Q: A tryptophan stands out on one strand of the target site. What protein is this, and what faces it?

A: An acylphosphatase from Nitrospirota, faced by an antibody Fv. All structures and binding effects here are model predictions, not experimental findings.

Q: Here is the target: MPQIESIHIYVSGKVQGVGYRDFTQRRAADLQLKGYARNLADGRVEIEVEGERAKIEELVQSLRQGPPRSKVTAVDISWGPSSNRFHAFSIRS

Here is the starting antibody: VH: EVQLVESGGGLVKPGGSLRLSCAASGFTFSNDDMNWVRQAPGKGLEWVGRIRTKARGYPTDYAAPVKGRFTISRDDSKNTLYLQMNSLKSEDTAVYYCTTRLFSIASLTLLAYWGQGTLVTVSS VL: QSVLTQPPSVSGAPGQRVTISCTGSSSKLFKFYDVYWYQQLPGTAPKLIIYGDNERPSGVPDRFSASKSGPSASLAITGLQAEDEADYYCQSGDYKSLSALVFGTGTKVTVL

Backbone model:
Amino acid sequence: MPQIESIHIYVSGKVQGVGYRDFTQRRAADLQLKGYARNLADGRVEIEVEGERAKIEELVQSLRQGPPRSKVTAVDISWGPSSNRFHAFSIRS
Amino acid sequence: EVQLVESGGGLVKPGGSLRLSCAASGFTFSNDDMNWVRQAPGKGLEWVGRIRTKARGYPTDYAAPVKGRFTISRDDSKNTLYLQMNSLKSEDTAVYYCTTRLFSIASLTLLAYWGQGTLVTVSS
Amino acid sequence: QSVLTQPPSVSGAPGQRVTISCTGSSSKLFKFYDVYWYQQLPGTAPKLIIYGDNERPSGVPDRFSASKSGPSASLAITGLQAEDEADYYCQSGDYKSLSALVFGTGTKVTVL
């Protein structure tokens, strides 16, 4: 029985205004992951996702690459137990 | 200025208990995850555990050697982090640091901050 | 718990370059997790000097740099100075136990 994990992510670099949240949503949907992505005032993107560990790992590797116009300089990750509180992957302002 | 000040260390016999405190100031304590890290004399750094924020429901995580014996808590109204240590063993002898790894949105110069540590000695 | 292995010591003369390796057990570790580097001067608490790919907090000189390749990460100190004599630790997440953090074994840098 696959375990549902939760991960909280902060992405730094040239990551706002480059389609990063849309890129994240598309990858998360393809991987059947739920959560959100939002821009922070300091220029970072905050992401929280829940799902199977292997799918989350694929997402994180995609996040380190980012969409073509991005430049990712740091990906700060914290894992935790799933709250199972998300029903889709959304973009938040 | 950001300050983290640990207290409560001392000499305790094996099987005993001790409670450490970490008083925080100079930042919005309630917005940051907090960690305990220890360092045995002449040895390296070892992560002990973490407590996350109220917004997350205060979840805790522990290193395997301390799981079940140590409990991390926080009181956001007092800007204080706690470490309750039970069933202490000689291998728990170390300087204990409180730290935070999250960068503040308000200042990128607010990087991972460490207290000066408090010594716990577990000896017969 | 996983281990990040560092050499116990490295040394160099003033002005030289030294490197400190940090090796994990999994070839995928540093592709997944960032590597953090800390400096601990004698008798003091550790201080963060590198995060992300090669980011330095304010006040850390650019003669400190980092890189990673496969299962290994490296801290480089160029223009070695007497005040660089300290213990250095890498830190990452535990790829096996996801919620845990793991420090490296530590490296003492000696300035000759």

How are residues labelled?

A: Numbering runs sequentially along each chain. Residues marked heavy or light are the antibody's, and all others are the target's. The starting antibody is the initial running best.

Q: Take glutamine in place of heavy Leu102, which grazes Tyr10 and Asp76, and isoleucine in place of light Lys96, which grazes Arg53. Is this a predicted improvement?

A: No, a large step backward. No reliable pose emerges, and such faint contacts don't explain why.

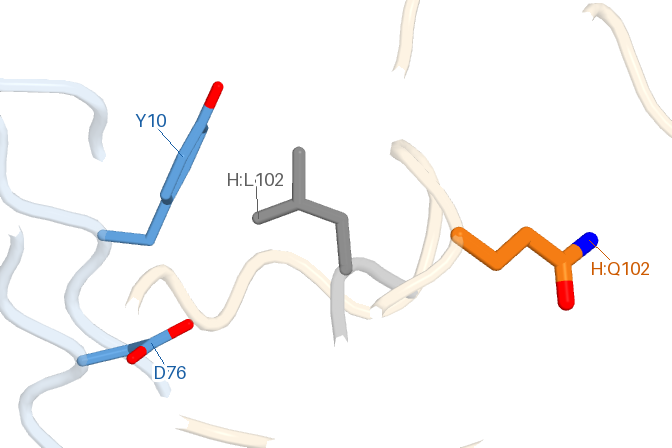
Glutamine in place of heavy Leu102, overlaid on the earlier pose near Tyr10 and Asp76, with old side chain gray, new orange and target blue. In every panel, a dashed line is a polar contact in that particular model; the text goes by what most predictions agree on, which may be fewer bonds.

Q: Valine goes in place of heavy Arg101, salt-bridged to Asp76, and tryptophan in place of light Asp34, which pairs with Arg64 and hydrogen-bonds to Val75's backbone. Tell me whether predicted binding is better or worse.

A: Far worse, with no dependable pose. Removing two salt bridges together is a plausible cause.

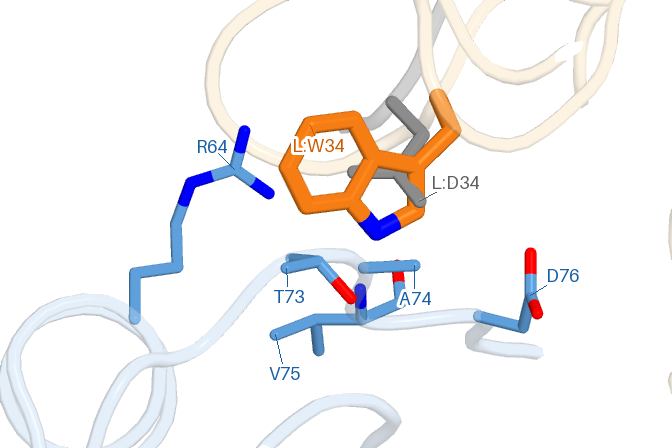
Tryptophan in place of light Asp34, with Arg64, Val75 and Asp76.

Q: Isoleucine goes in place of light Phe32, which rests against Glu57, Val60 and Trp79, and glutamine in place of light Glu55, against Thr73. True or false: predicted affinity rises.

A: True, and this becomes the running best. Light Ile32 retains Glu57 and a backbone hydrogen bond to Arg64, light Gln55 stays on Thr73, and light Lys31 gains Gln61. A smaller side chain may sit more easily against the target's helix, though either mutation could be responsible.

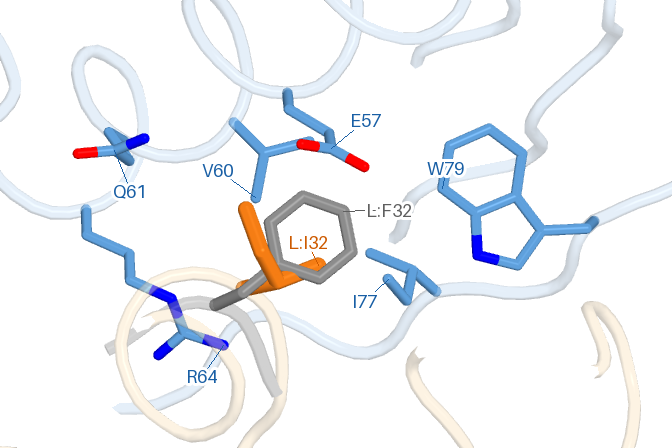
Isoleucine in place of light Phe32, with Glu57, Val60, Arg64 and Trp79.

Q: Consider tyrosine in place of heavy Phe103, which touches Tyr10 and Leu40 and bonds through backbone to Arg44, and arginine in place of light Gly93, which has no lasting contact. Is predicted affinity enhanced?

A: No, diminished. Light Arg93 hydrogen-bonds to Ile77's backbone, but heavy Tyr103 retains only Tyr10. The added bulk may unsettle the loops.

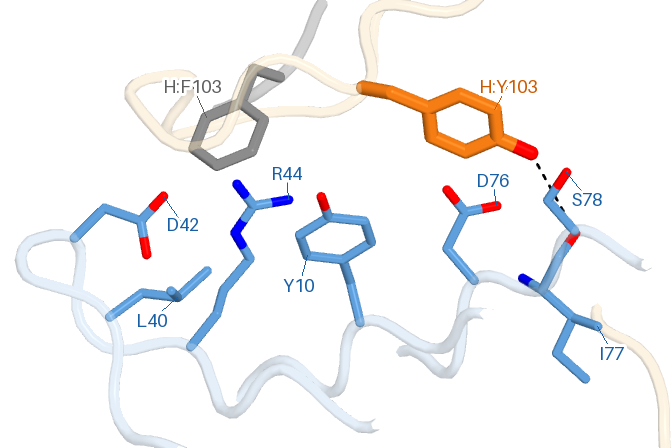
Tyrosine in place of heavy Phe103, with Tyr10, Leu40 and Arg44.

Q: What about glycine in place of that same heavy Phe103, isoleucine in place of light Tyr33, which touches Ile77 and hydrogen-bonds to Trp79, and arginine in place of light Asp53, backbone-bonded to Thr73? Help or hindrance?

A: A large predicted hindrance. Light Arg53 preserves the backbone bond, but heavy Gly103 loses contact and light Ile33 merely brushes Arg64. Losing two aromatic contacts probably costs.

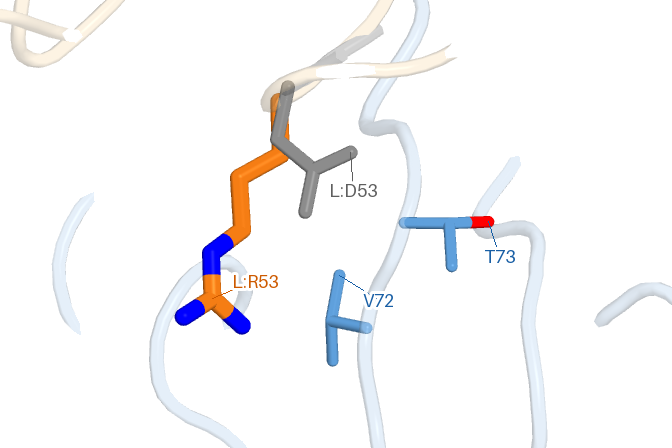
Arginine in place of light Asp53, with Val72 and Thr73.

Q: Take arginine in place of heavy Ile105, against Arg44; tyrosine in place of light Lys31, against Gln61 and backbone-bonded to Arg64; and arginine in place of light Lys96, grazing Arg53. Is binding predicted to strengthen or weaken?

A: To weaken. Heavy Arg105 leaves Arg44 and only skims Asp42, while the light replacements keep their contacts. The cause is unclear.

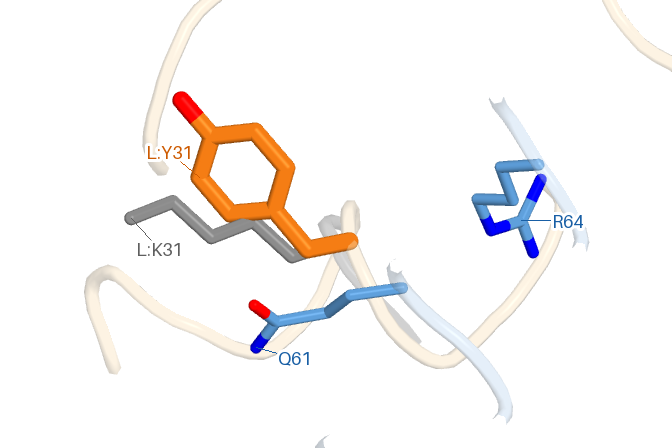
Tyrosine in place of light Lys31, with Gln61 and Arg64.

Q: Leucine goes in place of light Tyr51, a framework residue brushing Ala74, and glutamate in place of light Gln55, against Thr73. Is that a predicted improvement?

A: No, a long step backward, without a trustworthy pose. The starting design docks with that glutamate, so the leucine or the combination may be responsible.

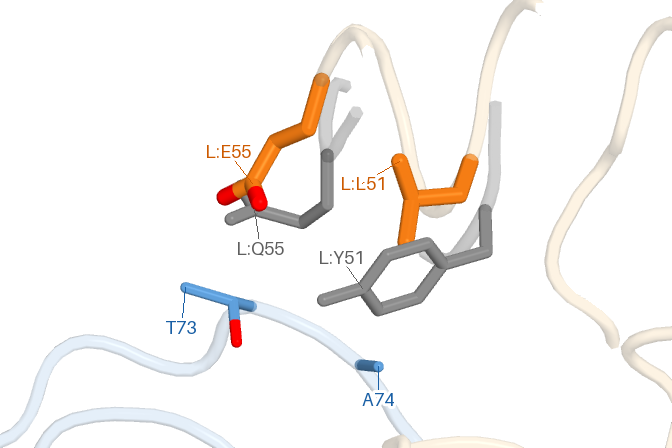
Leucine in place of light Tyr51 and glutamate in place of light Gln55, with Thr73 and Ala74.

Q: Valine goes in place of light Tyr33, which meets Ile77 and Trp79, and phenylalanine in place of light Leu98, which lies against Arg53 and Trp79. Better or worse?

A: Much worse, by prediction. Light Val33 keeps Ile77 but has no hydrogen-bonding side chain, and light Phe98 loses contact. Releasing Trp79 at both positions apparently outweighs a new salt bridge from light Lys28 to Glu57.

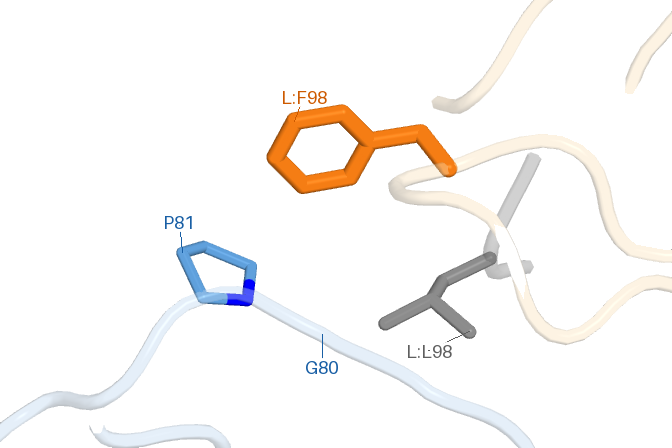
Phenylalanine in place of light Leu98, with the old binder overlaid on the new pose near Gly80 and Pro81.

Q: Consider phenylalanine in place of light Ile32, against Glu57; asparagine in place of light Asp34, Arg64's partner; and proline in place of light Ser99, brushing Trp79. True or false: predicted affinity rises.

A: False; it falls steeply, and the pose is uncertain. Asparagine lacks the charge for the salt bridge, and proline may distort the light CDR3 loop.

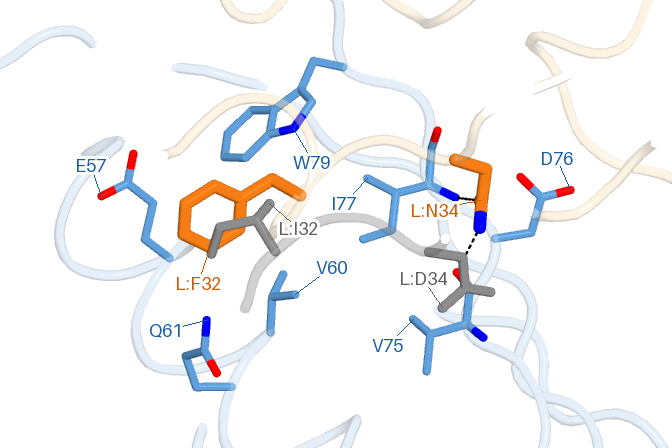
Phenylalanine in place of light Ile32 and asparagine in place of light Asp34, with Glu57, Val60 and Val75.

Q: Take threonine in place of heavy Ser107 and isoleucine in place of heavy Leu110, both CDR3 residues without stable contacts, plus asparagine in place of light Ser99, at Trp79's edge. Is predicted affinity enhanced?

A: Yes, and all three carry forward. Light Asn99 lies against Trp79 and hydrogen-bonds to its backbone, heavy Ile110 reaches Ala74, and heavy Thr107 stays clear. Light Asp53 gains a salt bridge to Arg64, while heavy Arg101 loses its own to Asp76. The amide's longer reach may help, though no design isolates it.

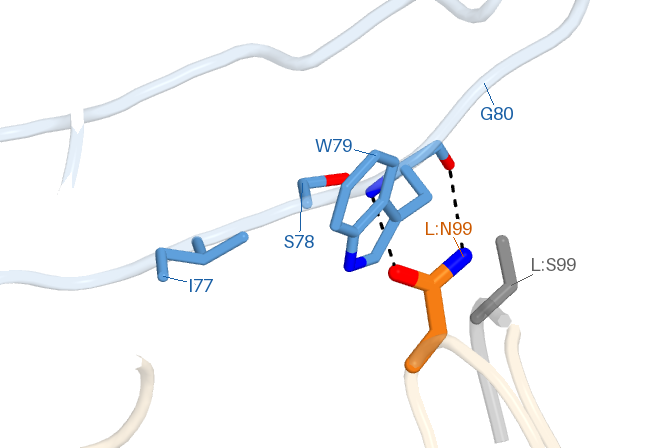
Asparagine in place of light Ser99, with Ser78, Trp79 and Gly80.

Q: What is the verdict on arginine in place of heavy Ile105, now against Asp42, with aspartate in place of light Lys96, now out of contact?

A: A predicted help, giving a new running best. Heavy Arg105 rests on Asp42 and light Asp96 stays clear, so contacts don't explain it. Longer-range attraction to Asp42 and Arg53 might, but the same arginine also appears in an earlier losing design.

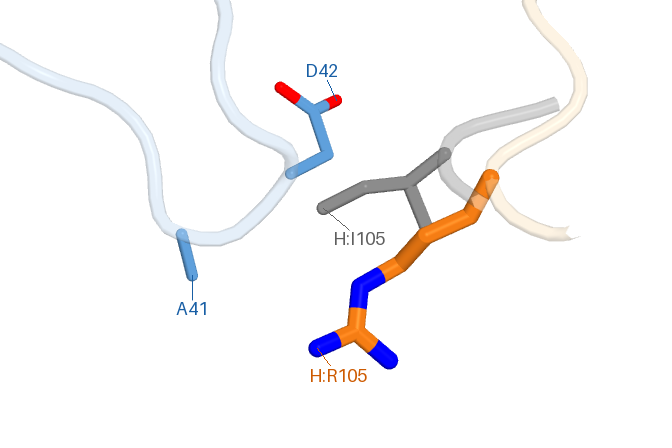
Arginine in place of heavy Ile105, with the old binder overlaid on the new pose near Ala41 and Asp42.

Q: Phenylalanine goes in place of light Ile32, against Glu57 and Val60; glutamate in place of light Gln55, against Thr73; and serine in place of light Asn99, bonded to Trp79. Stronger or weaker?

A: Predicted to be far weaker. Light Phe32 adds Ile7, Ile77 and Trp79, and light Glu55 keeps Thr73. But light Ser99 loses the hydrogen bond and light Asp53 its salt bridge, which may matter more than extra packing.

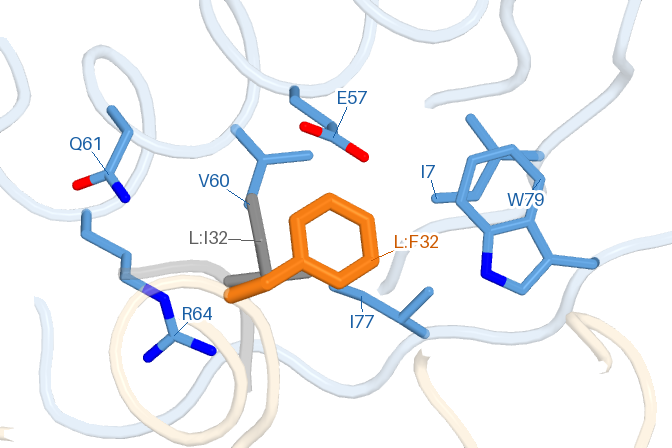
Phenylalanine in place of light Ile32, with Ile7, Val60, Ile77 and Trp79.

Q: Take glutamate in place of heavy Arg56, against His8 and salt-bridged to Glu48; glycine in place of heavy Leu108, skimming Asp42; and isoleucine in place of light Tyr95, hydrogen-bonded to Glu57 and, through backbone, Arg53. A predicted improvement?

A: No, a major step backward, with no credible pose. Glutamate would likely repel Glu48, and isoleucine lacks tyrosine's hydroxyl.

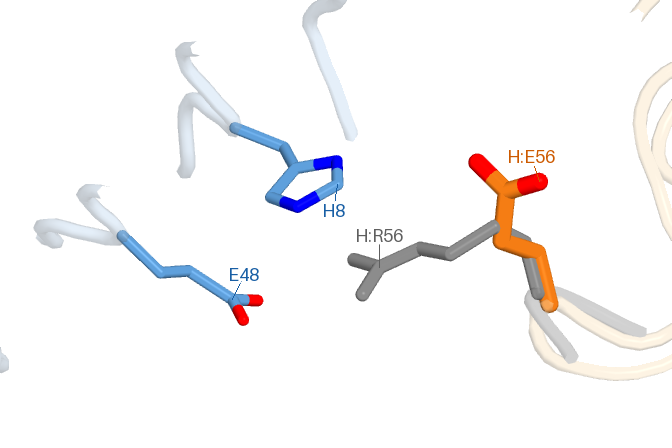
Glutamate in place of heavy Arg56, overlaid on the earlier pose near His8 and Glu48.

Q: Lysine goes in place of heavy Arg52, hydrogen-bonded to His8 and Ser78, and histidine in place of light Tyr33, on Ile77 and Trp79. Is predicted binding better or worse?

A: Worse. Heavy Lys52 keeps only Ser78. Light His33 keeps Ile77 and gains a backbone bond to Arg64, but loses Trp79. Both probably lack the originals' reach.

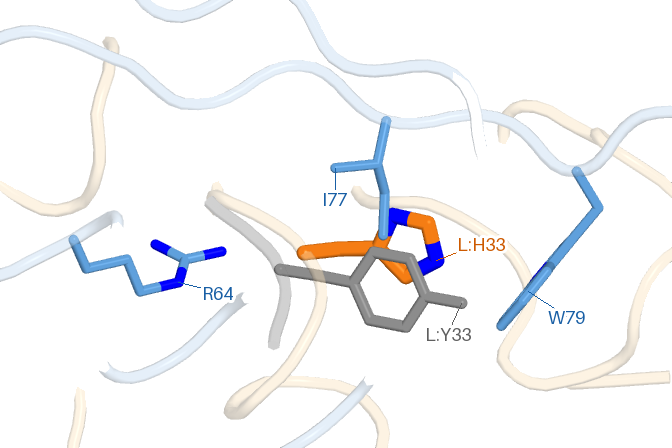
Histidine in place of light Tyr33, with Arg64, Ile77 and Trp79.

Q: Consider glycine in place of light Phe30, grazing Arg64, and tryptophan in place of light Leu98, against Arg53 and Trp79. True or false: predicted affinity rises.

A: False; it falls. Light Gly30 gains a backbone bond to Arg64 as light Ile32 loses one, and light Trp98 trades Arg53 for Gly80. The large ring may fit poorly there.

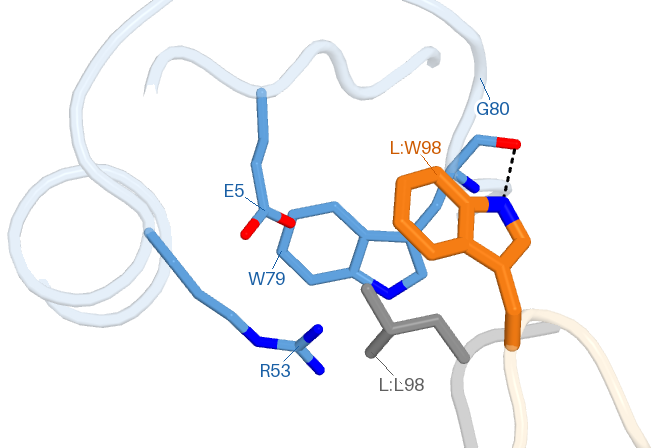
Tryptophan in place of light Leu98, with Arg53, Trp79 and Gly80.

Q: Which design is best overall?

A: The one carrying light Ile32, Gln55, Asp96 and Asn99 with heavy Arg105, Thr107 and Ile110. It is predicted to bind far better than the start, in a confidently modelled pose.

Its sequence is: VH: EVQLVESGGGLVKPGGSLRLSCAASGFTFSNDDMNWVRQAPGKGLEWVGRIRTKARGYPTDYAAPVKGRFTISRDDSKNTLYLQMNSLKSEDTAVYYCTTRLFSRATLTILAYWGQGTLVTVSS VL: QSVLTQPPSVSGAPGQRVTISCTGSSSKLFKIYDVYWYQQLPGTAPKLIIYGDNQRPSGVPDRFSASKSGPSASLAITGLQAEDEADYYCQSGDYDSLNALVFGTGTKVTVL

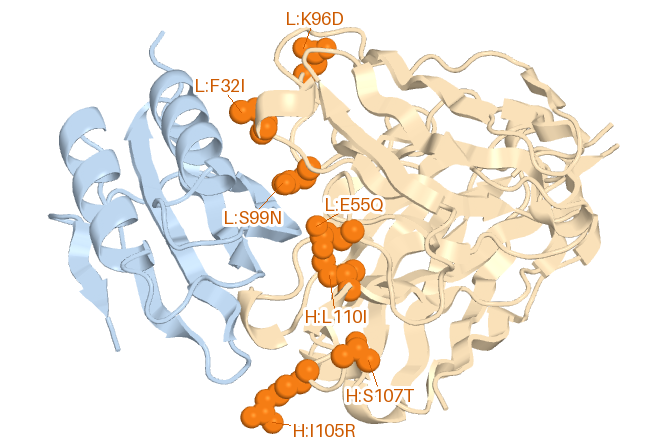
The final complex, with target pale blue, binder pale orange and side chains differing from the start as orange spheres.

Q: What does this target want from a binder?

A: The predictions favor surrounding Trp79 with hydrogen bonds from light Tyr33 and Asn99 and mid-sized hydrophobic packing from light Leu98. Along the helix, they favor compact light Ile32 against Val60, light Tyr95 bonded to Glu57, and acidic light Asp34 and Asp53 facing Arg64. Elsewhere they favor neutral light Gln55 at Thr73, aromatic heavy Phe103 at Arg44, and long, basic heavy Arg52 and Arg56 at His8 and Glu48.

They disfavor shrinking light Tyr33, putting aromatics in place of light Ile32 or Leu98, and removing the charges facing Arg64 or Glu48. Every design combines mutations, so each single preference remains an inference.